A glutamate in a loop near the start of the target chain stood out in the binding site, with several binder side chains gathered around it. The target was the thioredoxin domain of the thiol:disulfide interchange protein DsbD 2 from Pseudomonas aeruginosa, and the binder was a 118-residue nanobody. No experiments were involved: all structures and effects on binding were computed.

Target sequence: LQVYAAANRGATPTASAHEAFLTVSQPAELDRQLAAAKAEGQWVLLDYYADWCVSCRIMEKQVFAKPDVLAALQGVRLLRLDVTADNAASRELLHRYQVPGPPSLIWIGPEGEERRARRLTGEVDAGGFLAHWQATRE

Starting nanobody: QWQLVESGGGLVQAGGSLRLSCTASGFTVSDYSTGWYRQTAGNEREWVAFIYRDGRTFYADSVKGRFTISRDNAKNTVYLQMNSLKPEDTAVYYCAAIDRERGIRFHWGQGTPVTVSS

Modelled complex:
Amino acid sequence: LQVYAAANRGATPTASAHEAFLTVSQPAELDRQLAAAKAEGQWVLLDYYADWCVSCRIMEKQVFAKPDVLAALQGVRLLRLDVTADNAASRELLHRYQVPGPPSLIWIGPEGEERRARRLTGEVDAGGFLAHWQATRE
Amino acid sequence: QWQLVESGGGLVQAGGSLRLSCTASGFTVSDYSTGWYRQTAGNEREWVAFIYRDGRTFYADSVKGRFTISRDNAKNTVYLQMNSLKPEDTAVYYCAAIDRERGIRFHWGQGTPVTVSS
């Protein structure tokens, strides 16, 4: 059941979260994006996502669709790692950070290194996410 | 380069209506999520209404049912129709566009003041 985008997932119902995240489905593109973020000294939020992921939709609606959350993420490069298809590219993306599957939120610091202790794999509301981000960036 | 210019603010009696306009230059408004924020003196800007690239709209609870955001791509303009205005809607209203190409970045207009008298 894929409830994180309208009942039939059709559509554009969580477009705000999609529009905030640059979607990446190829490992080479992830490499380019990470290099660009590091060159700019940017934090990166990696969002492991699939169309069939119920929790991904819940987070999109409850957290990433909220404009106050997007304002708090100003300056952060938001990358959605789309692993909907079960193919070599998706498996490589999951393997890159040893992620079993969506949902997983991963922080990469401005120096290019993952903050491994700061992964989110459960659902949080907007307030919880904001507190988490505040604590992550110090 | 990127410019957002708000207009349409003014003084209105409670229960009245105003339509705010936000005209973009330097970019195509439909390529970005665009919205309205408002700010009262001494407070942070608060989110009011937002229209996404695909046309879906979102509203703060305090304005649902009274305000409507829309977009006219031919005029490169976003509108905020404000009906049933209340004194607590008094604020400077800012247009914002969200750029995500190099991370999340807000582009702001200069603001248009709205005063709702009782």

Residues were numbered sequentially along each chain, not by an antibody scheme. In the starting model, binder S33, Y52, R53, D54 and R100 surrounded that glutamate, target E19. Binder W47 and F50 rested on target P67, and F106 covered target L70, A71 and Q74. Binder I104 lay among target A20, L73, Q74 and L78, while R102 formed a salt bridge with target E40. Each mutant was made from and compared with the reference, the best design at that point, beginning with this one.

The R100K/R102W mutant, altered twice in CDR3, had lower predicted affinity and was set aside. Binder R100 had hydrogen-bonded to the backbone of target E19 and F21, and R102 had paired with target E40. Lysine preserves a positive charge, whereas tryptophan cannot form a salt bridge, but the mutant could not be placed reliably and the two effects were not separable.

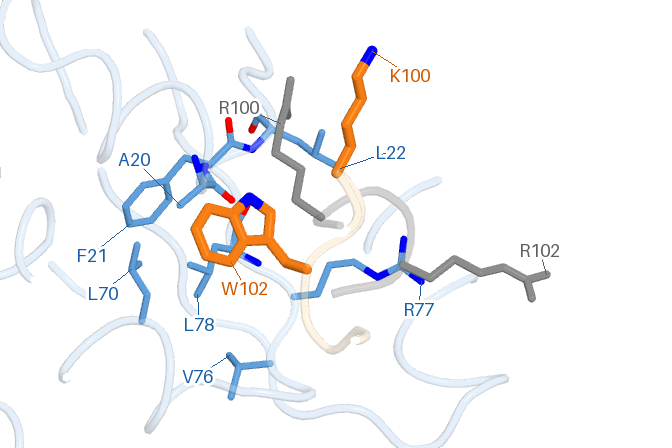
R100K and R102W are laid onto the reference pose near target A20, F21, L22 and R77, with old side chains gray, new ones orange and target residues blue. Each close-up shows one of several predicted models, with close polar atoms joined by dashes; the text goes by what most predictions agree on, which may be fewer bonds.

Combining D54M in CDR2 with R100M weakened the modelled interaction, so the reference stayed. The mutations removed an acid that had sat close to target E19, but also the arginine that donated hydrogen bonds to the backbone of the same loop. No dependable binding geometry emerged to show how these changes balanced.

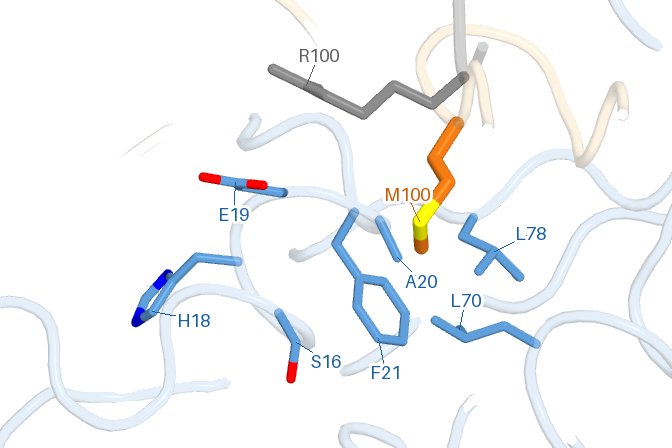
R100M is superimposed on the reference pose beside target E19, A20 and F21.

D54S alone was predicted to be advantageous and gave the new reference. Binder D54 had held a negative charge next to target E19, whereas the neutral serine only grazed that residue. Since it made little contact, the benefit probably came from relieving repulsion between the two carboxylates.

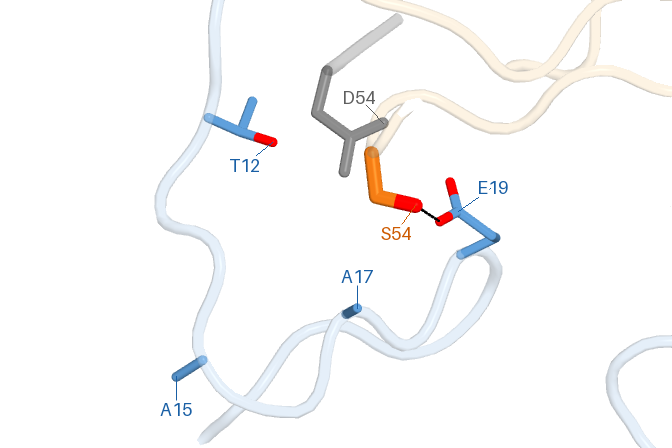
D54S is shown with target T12, A15, A17 and E19.

R53T in CDR2, together with R100K, left predicted affinity about the same and was not adopted. Binder T53 replaced the salt bridge to target E19 with a side-chain hydrogen bond, keeping the packing and backbone hydrogen bond of R53. Binder K100 retained the arginine's contacts with target A20, F21 and L22 and added others with H18 and E19. Both replacements thus appeared able to supply the polar contacts this loop accepts.

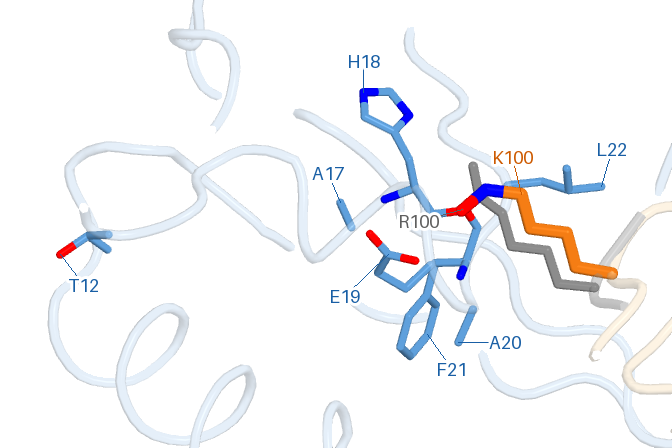
R100K is shown against the target stretch from A17 to L22.

R102L was predicted to destabilize the complex severely and was rejected. Binder R102 had formed the salt bridge with target E40 and a backbone hydrogen bond to target Q42, although it also lay near the like-charged target R77. With leucine, the nanobody had no well-defined placement. This single mutation suggested that the pairing with target E40 was worth much more than any repulsion it brought.

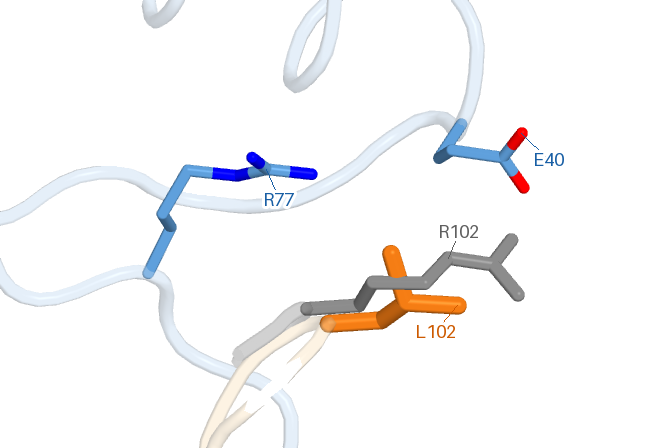
R102L is shown with target E40 and R77.

The CDR2 pair R56S/F58I made the modelled interaction much stronger, and both mutations were carried forward. Binder R56 had only skimmed the target, as did S56. Binder F58 had packed against target A65 and P67, while the smaller I58 lightly brushed A65 and K66. Elsewhere, binder Y52 gained packing on target A65, and W47 lost contact with target D68. Smaller side chains may have let CDR2 settle better against the helix, but the contacts did not readily explain so large a gain.

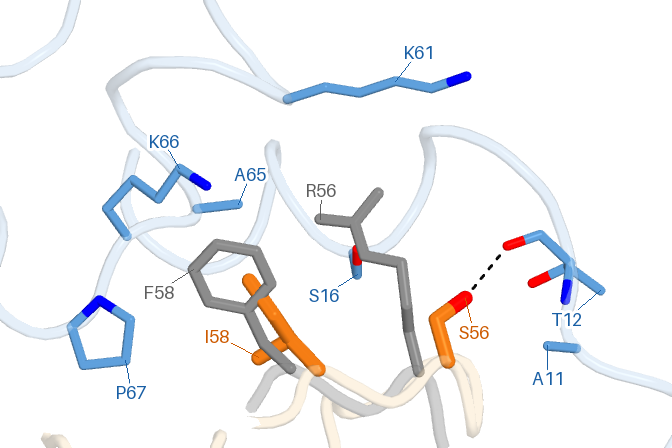
R56S and F58I are shown near target S16, A65, K66 and P67.

Predicted affinity was far lower for Y52I/R100K, which was discarded. Binder Y52 had packed on target S16 and A65 and hydrogen-bonded to the A65 backbone; I52 made only a marginal contact with target H18. Binder K100 still reached the target loop, but the nanobody shifted, and its residues S33, R53 and S54 all lost hydrogen bonds to target E19. Because R100K had appeared in a tolerated mutant, loss of the tyrosine ring and hydroxyl was the likelier cause.

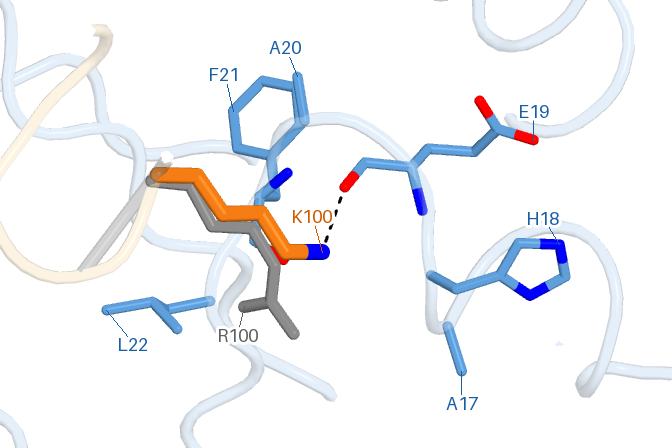
R100K from the Y52I/R100K mutant is shown with target H18, E19, A20 and F21.

I104L, an exchange of isomers in CDR3, was predicted to be damaging and was not kept. Leucine preserved the main-chain hydrogen bonds with target G75 and V76 and the packing on L73, Q74 and L78, and also reached target A20 and L70. Among several changes elsewhere, binder S54 lost its backbone hydrogen bond to target E19. The contacts gave no clear explanation, although the β-branched shape of isoleucine may fit this hydrophobic patch better.

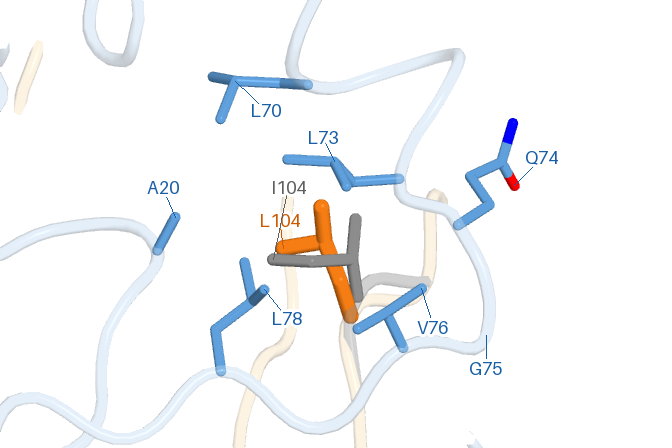
I104L is shown among target A20, L70, L73, Q74 and L78.

S33A in CDR1, combined with R53K, was predicted to stabilize the complex, and this mutant became the reference. Binder A33 gave up the serine's hydrogen bond to target E19. Binder K53 kept the packing and backbone hydrogen bond to that glutamate but lacked the salt bridge. Binder R100 also lost its bond to the target F21 backbone, while R102 no longer sat close to target R77. Reduced repulsion there may have helped, but the mostly subtractive contact changes did not account for the improvement.

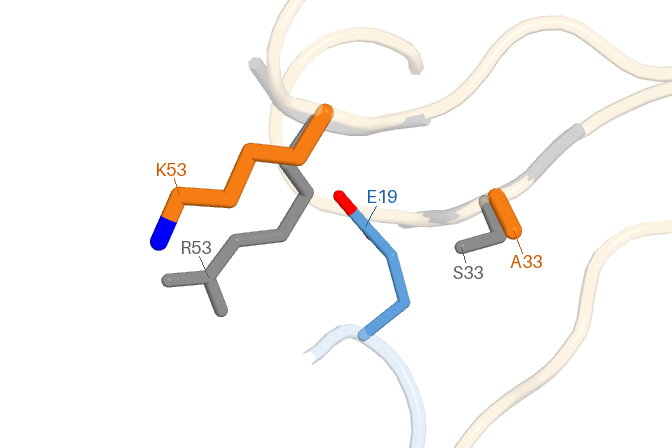
S33A and R53K are shown around target E19.

With E101L/I104S, the modelled interaction became much weaker, and the reference was retained. Binder E101 had been peripheral, just reaching target L22 and R77, whereas I104 had packed on target A20, L73, Q74 and L78. A small polar serine would be expected to leave that surface poorly covered, though the mutant yielded no trustworthy pose and E101L may have contributed.

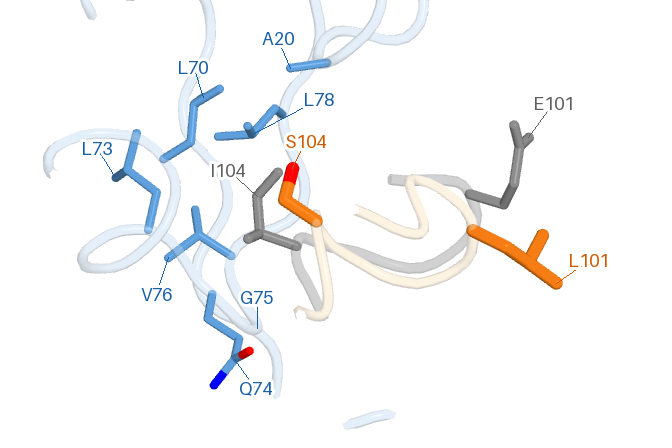
E101L and I104S are shown with target A20, L73, Q74 and L78.

R100L on its own was predicted to be highly damaging and was dropped. In the reference, binder R100 lay against target E19 and A20; the leucine mutant could not be positioned with confidence. A long, positively charged side chain plausibly suits this acidic loop and its backbone carbonyls better than a branched hydrocarbon does.

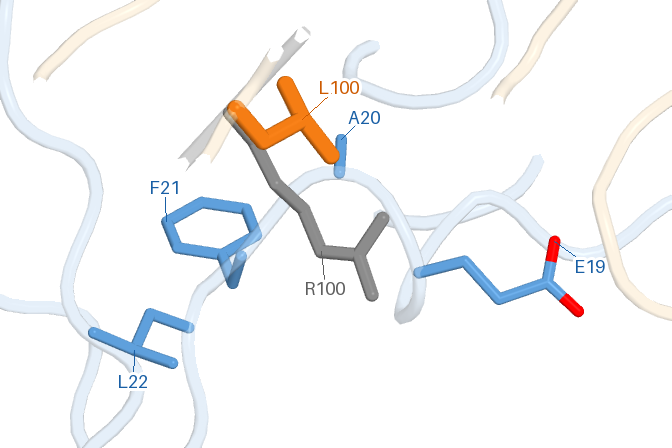
R100L is shown beside target E19, A20, F21 and L22.

The R100I/F106V mutant had much lower predicted affinity and was not retained. Binder I100 still packed on target E19 and A20 and added L22, but carried no charge. Binder V106 scarcely reached target Q74, where the phenylalanine ring had spanned L70, A71 and Q74. Both the lost charge and the uncovered helix surface could have contributed.

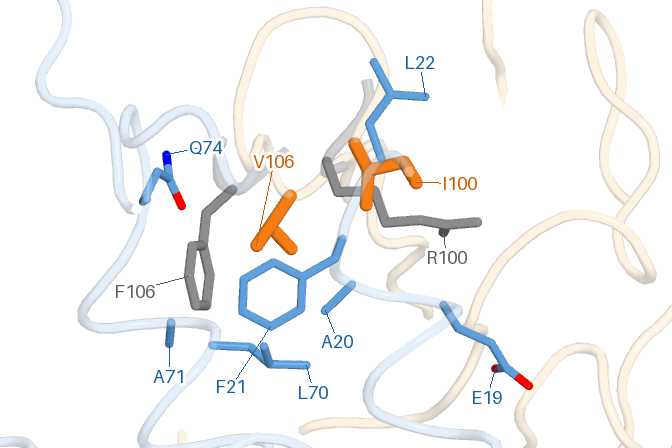
R100I and F106V are shown with target E19, A20, L70, A71 and Q74.

Introducing two prolines, F50P and I104P, was predicted to destabilize the complex greatly, leaving the reference unchanged. Binder F50 had rested on target P67, and I104 had paired its backbone with target G75 and V76. Proline lacks an amide hydrogen and restricts the main chain, so it could have disrupted both pairing and packing. No reliable model of the complex was available to confirm this.

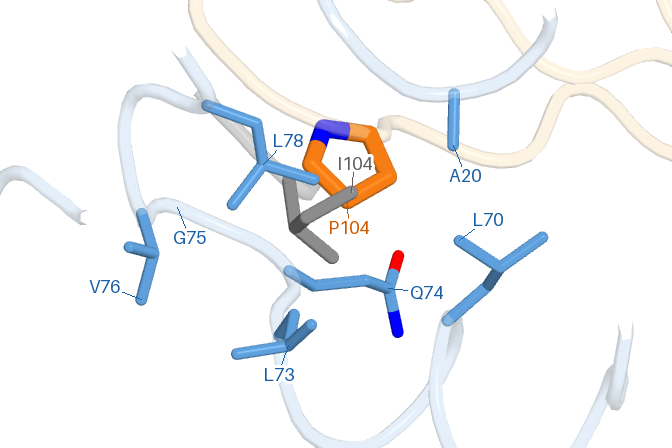
I104P is shown near target L73, G75, V76 and L78.

I58R with G103Q sharply weakened the modelled interaction and was rejected. Binder I58 packed on target P67 in this reference, and G103 lay at the edge of contact with target Q42, V76 and R77. Arginine put a charge at a nonpolar contact, and glutamine may have crowded or stiffened CDR3. Both explanations remained tentative because the mutant's placement was uncertain.

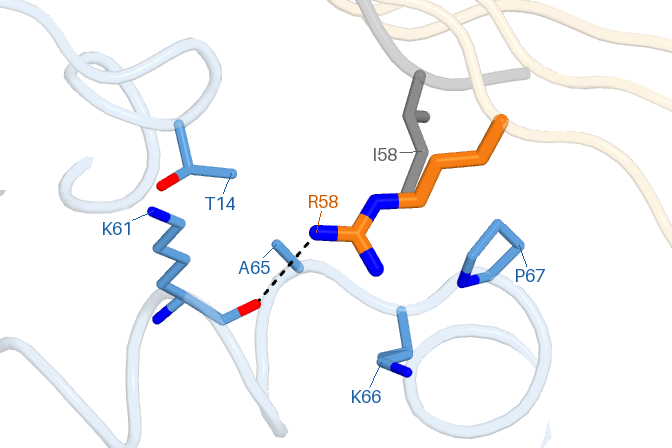
I58R is shown with target K61, A65, K66 and P67.

R100K/I104N was predicted to be strongly damaging and was not adopted. Binder K100 hydrogen-bonded to the target E19 backbone and packed on A20 and L22. Binder N104 formed hydrogen bonds to the backbone of target L70 and L73 but kept its packing only on L78. The main-chain pairing with target G75 and V76 passed to binder G103, and R102 lost its bond to target Q42. The new polar contacts apparently could not replace the hydrophobic fit of isoleucine.

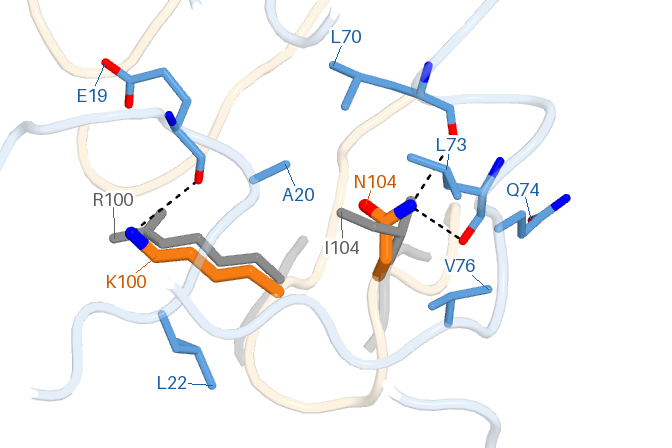
R100K and I104N are shown with target E19, A20, L70, L73 and V76.

R100K alone was predicted to be tolerated, with essentially no change, so the reference kept arginine. Lysine maintained the packing on target E19 and A20, extended it to L22, and hydrogen-bonded to the backbone of target E19 and F21. Set against R100L, this pointed to a preference for a long cationic side chain. It also suggested that the accompanying mutations caused the predicted losses in earlier mutants containing R100K.

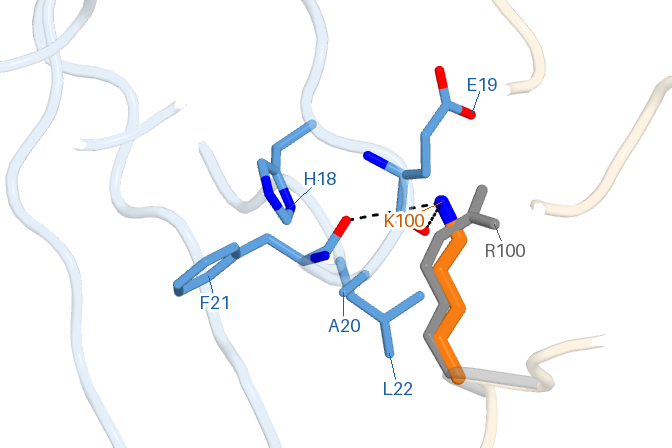
R100K is shown alongside target H18, E19, A20, F21 and L22.

F50H/I58L lowered predicted affinity by a wide margin and was discarded. Binder H50 still lay on target P67, but L58 made only glancing contact with the proline on which I58 had packed. Target L70 lost its contact with binder I98 and gained one with I104. A more polar ring and a differently branched neighbour may together have enclosed the proline less well, although neither mutation was tested alone.

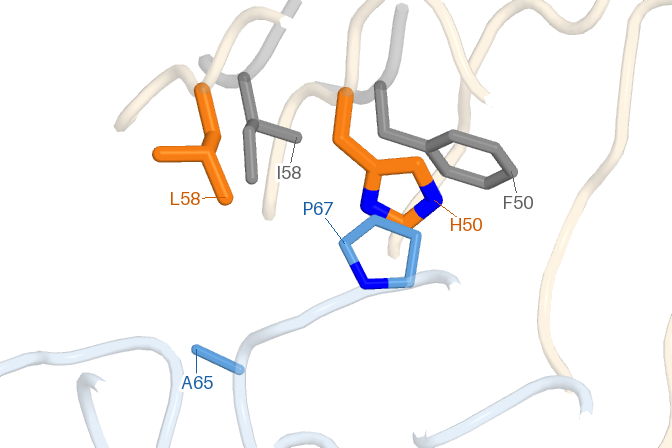
F50H and I58L are shown with target A65 and P67.

The best design overall was the reference established by S33A/R53K, which also carried D54S, R56S and F58I. Its predicted affinity was far higher than that of the starting nanobody, and its interface was modelled with confidence.

Final nanobody: QWQLVESGGGLVQAGGSLRLSCTASGFTVSDYATGWYRQTAGNEREWVAFIYKSGSTIYADSVKGRFTISRDNAKNTVYLQMNSLKPEDTAVYYCAAIDRERGIRFHWGQGTPVTVSS

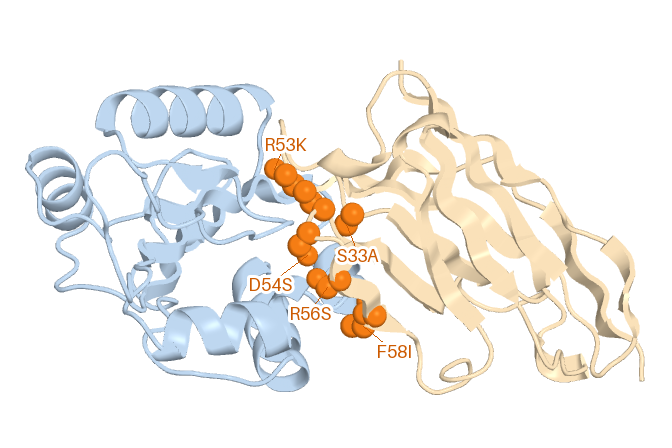
The whole final complex is shown with the target pale blue, the binder pale orange and the side chains that differ from the start as orange spheres.

Taken together, the predictions favored a binder anchored through CDR3. Position 104 was best as isoleucine, packed against target A20, L73 and L78 with its backbone paired to G75 and V76; even leucine fell short. Position 102 favored arginine facing target E40, and position 100 accepted arginine or lysine against the target E19 loop. Evidence from double mutants further supported aromatic side chains at binder positions 50, 52 and 106, with isoleucine at 58, to cover the target surface from A65 to Q74.

Around target E19, the predictions favored a neutral serine at binder position 54 and the combination of A33 with K53, without requiring a salt bridge. Serine at binder position 56 was favored in combination with I58. The models argued against placing an acid beside target E19, replacing the positive charge at binder position 100 or 102 with a hydrophobic group, or putting a polar residue or proline at 104. Additional hydrogen bonds were not in themselves a sign of higher predicted affinity.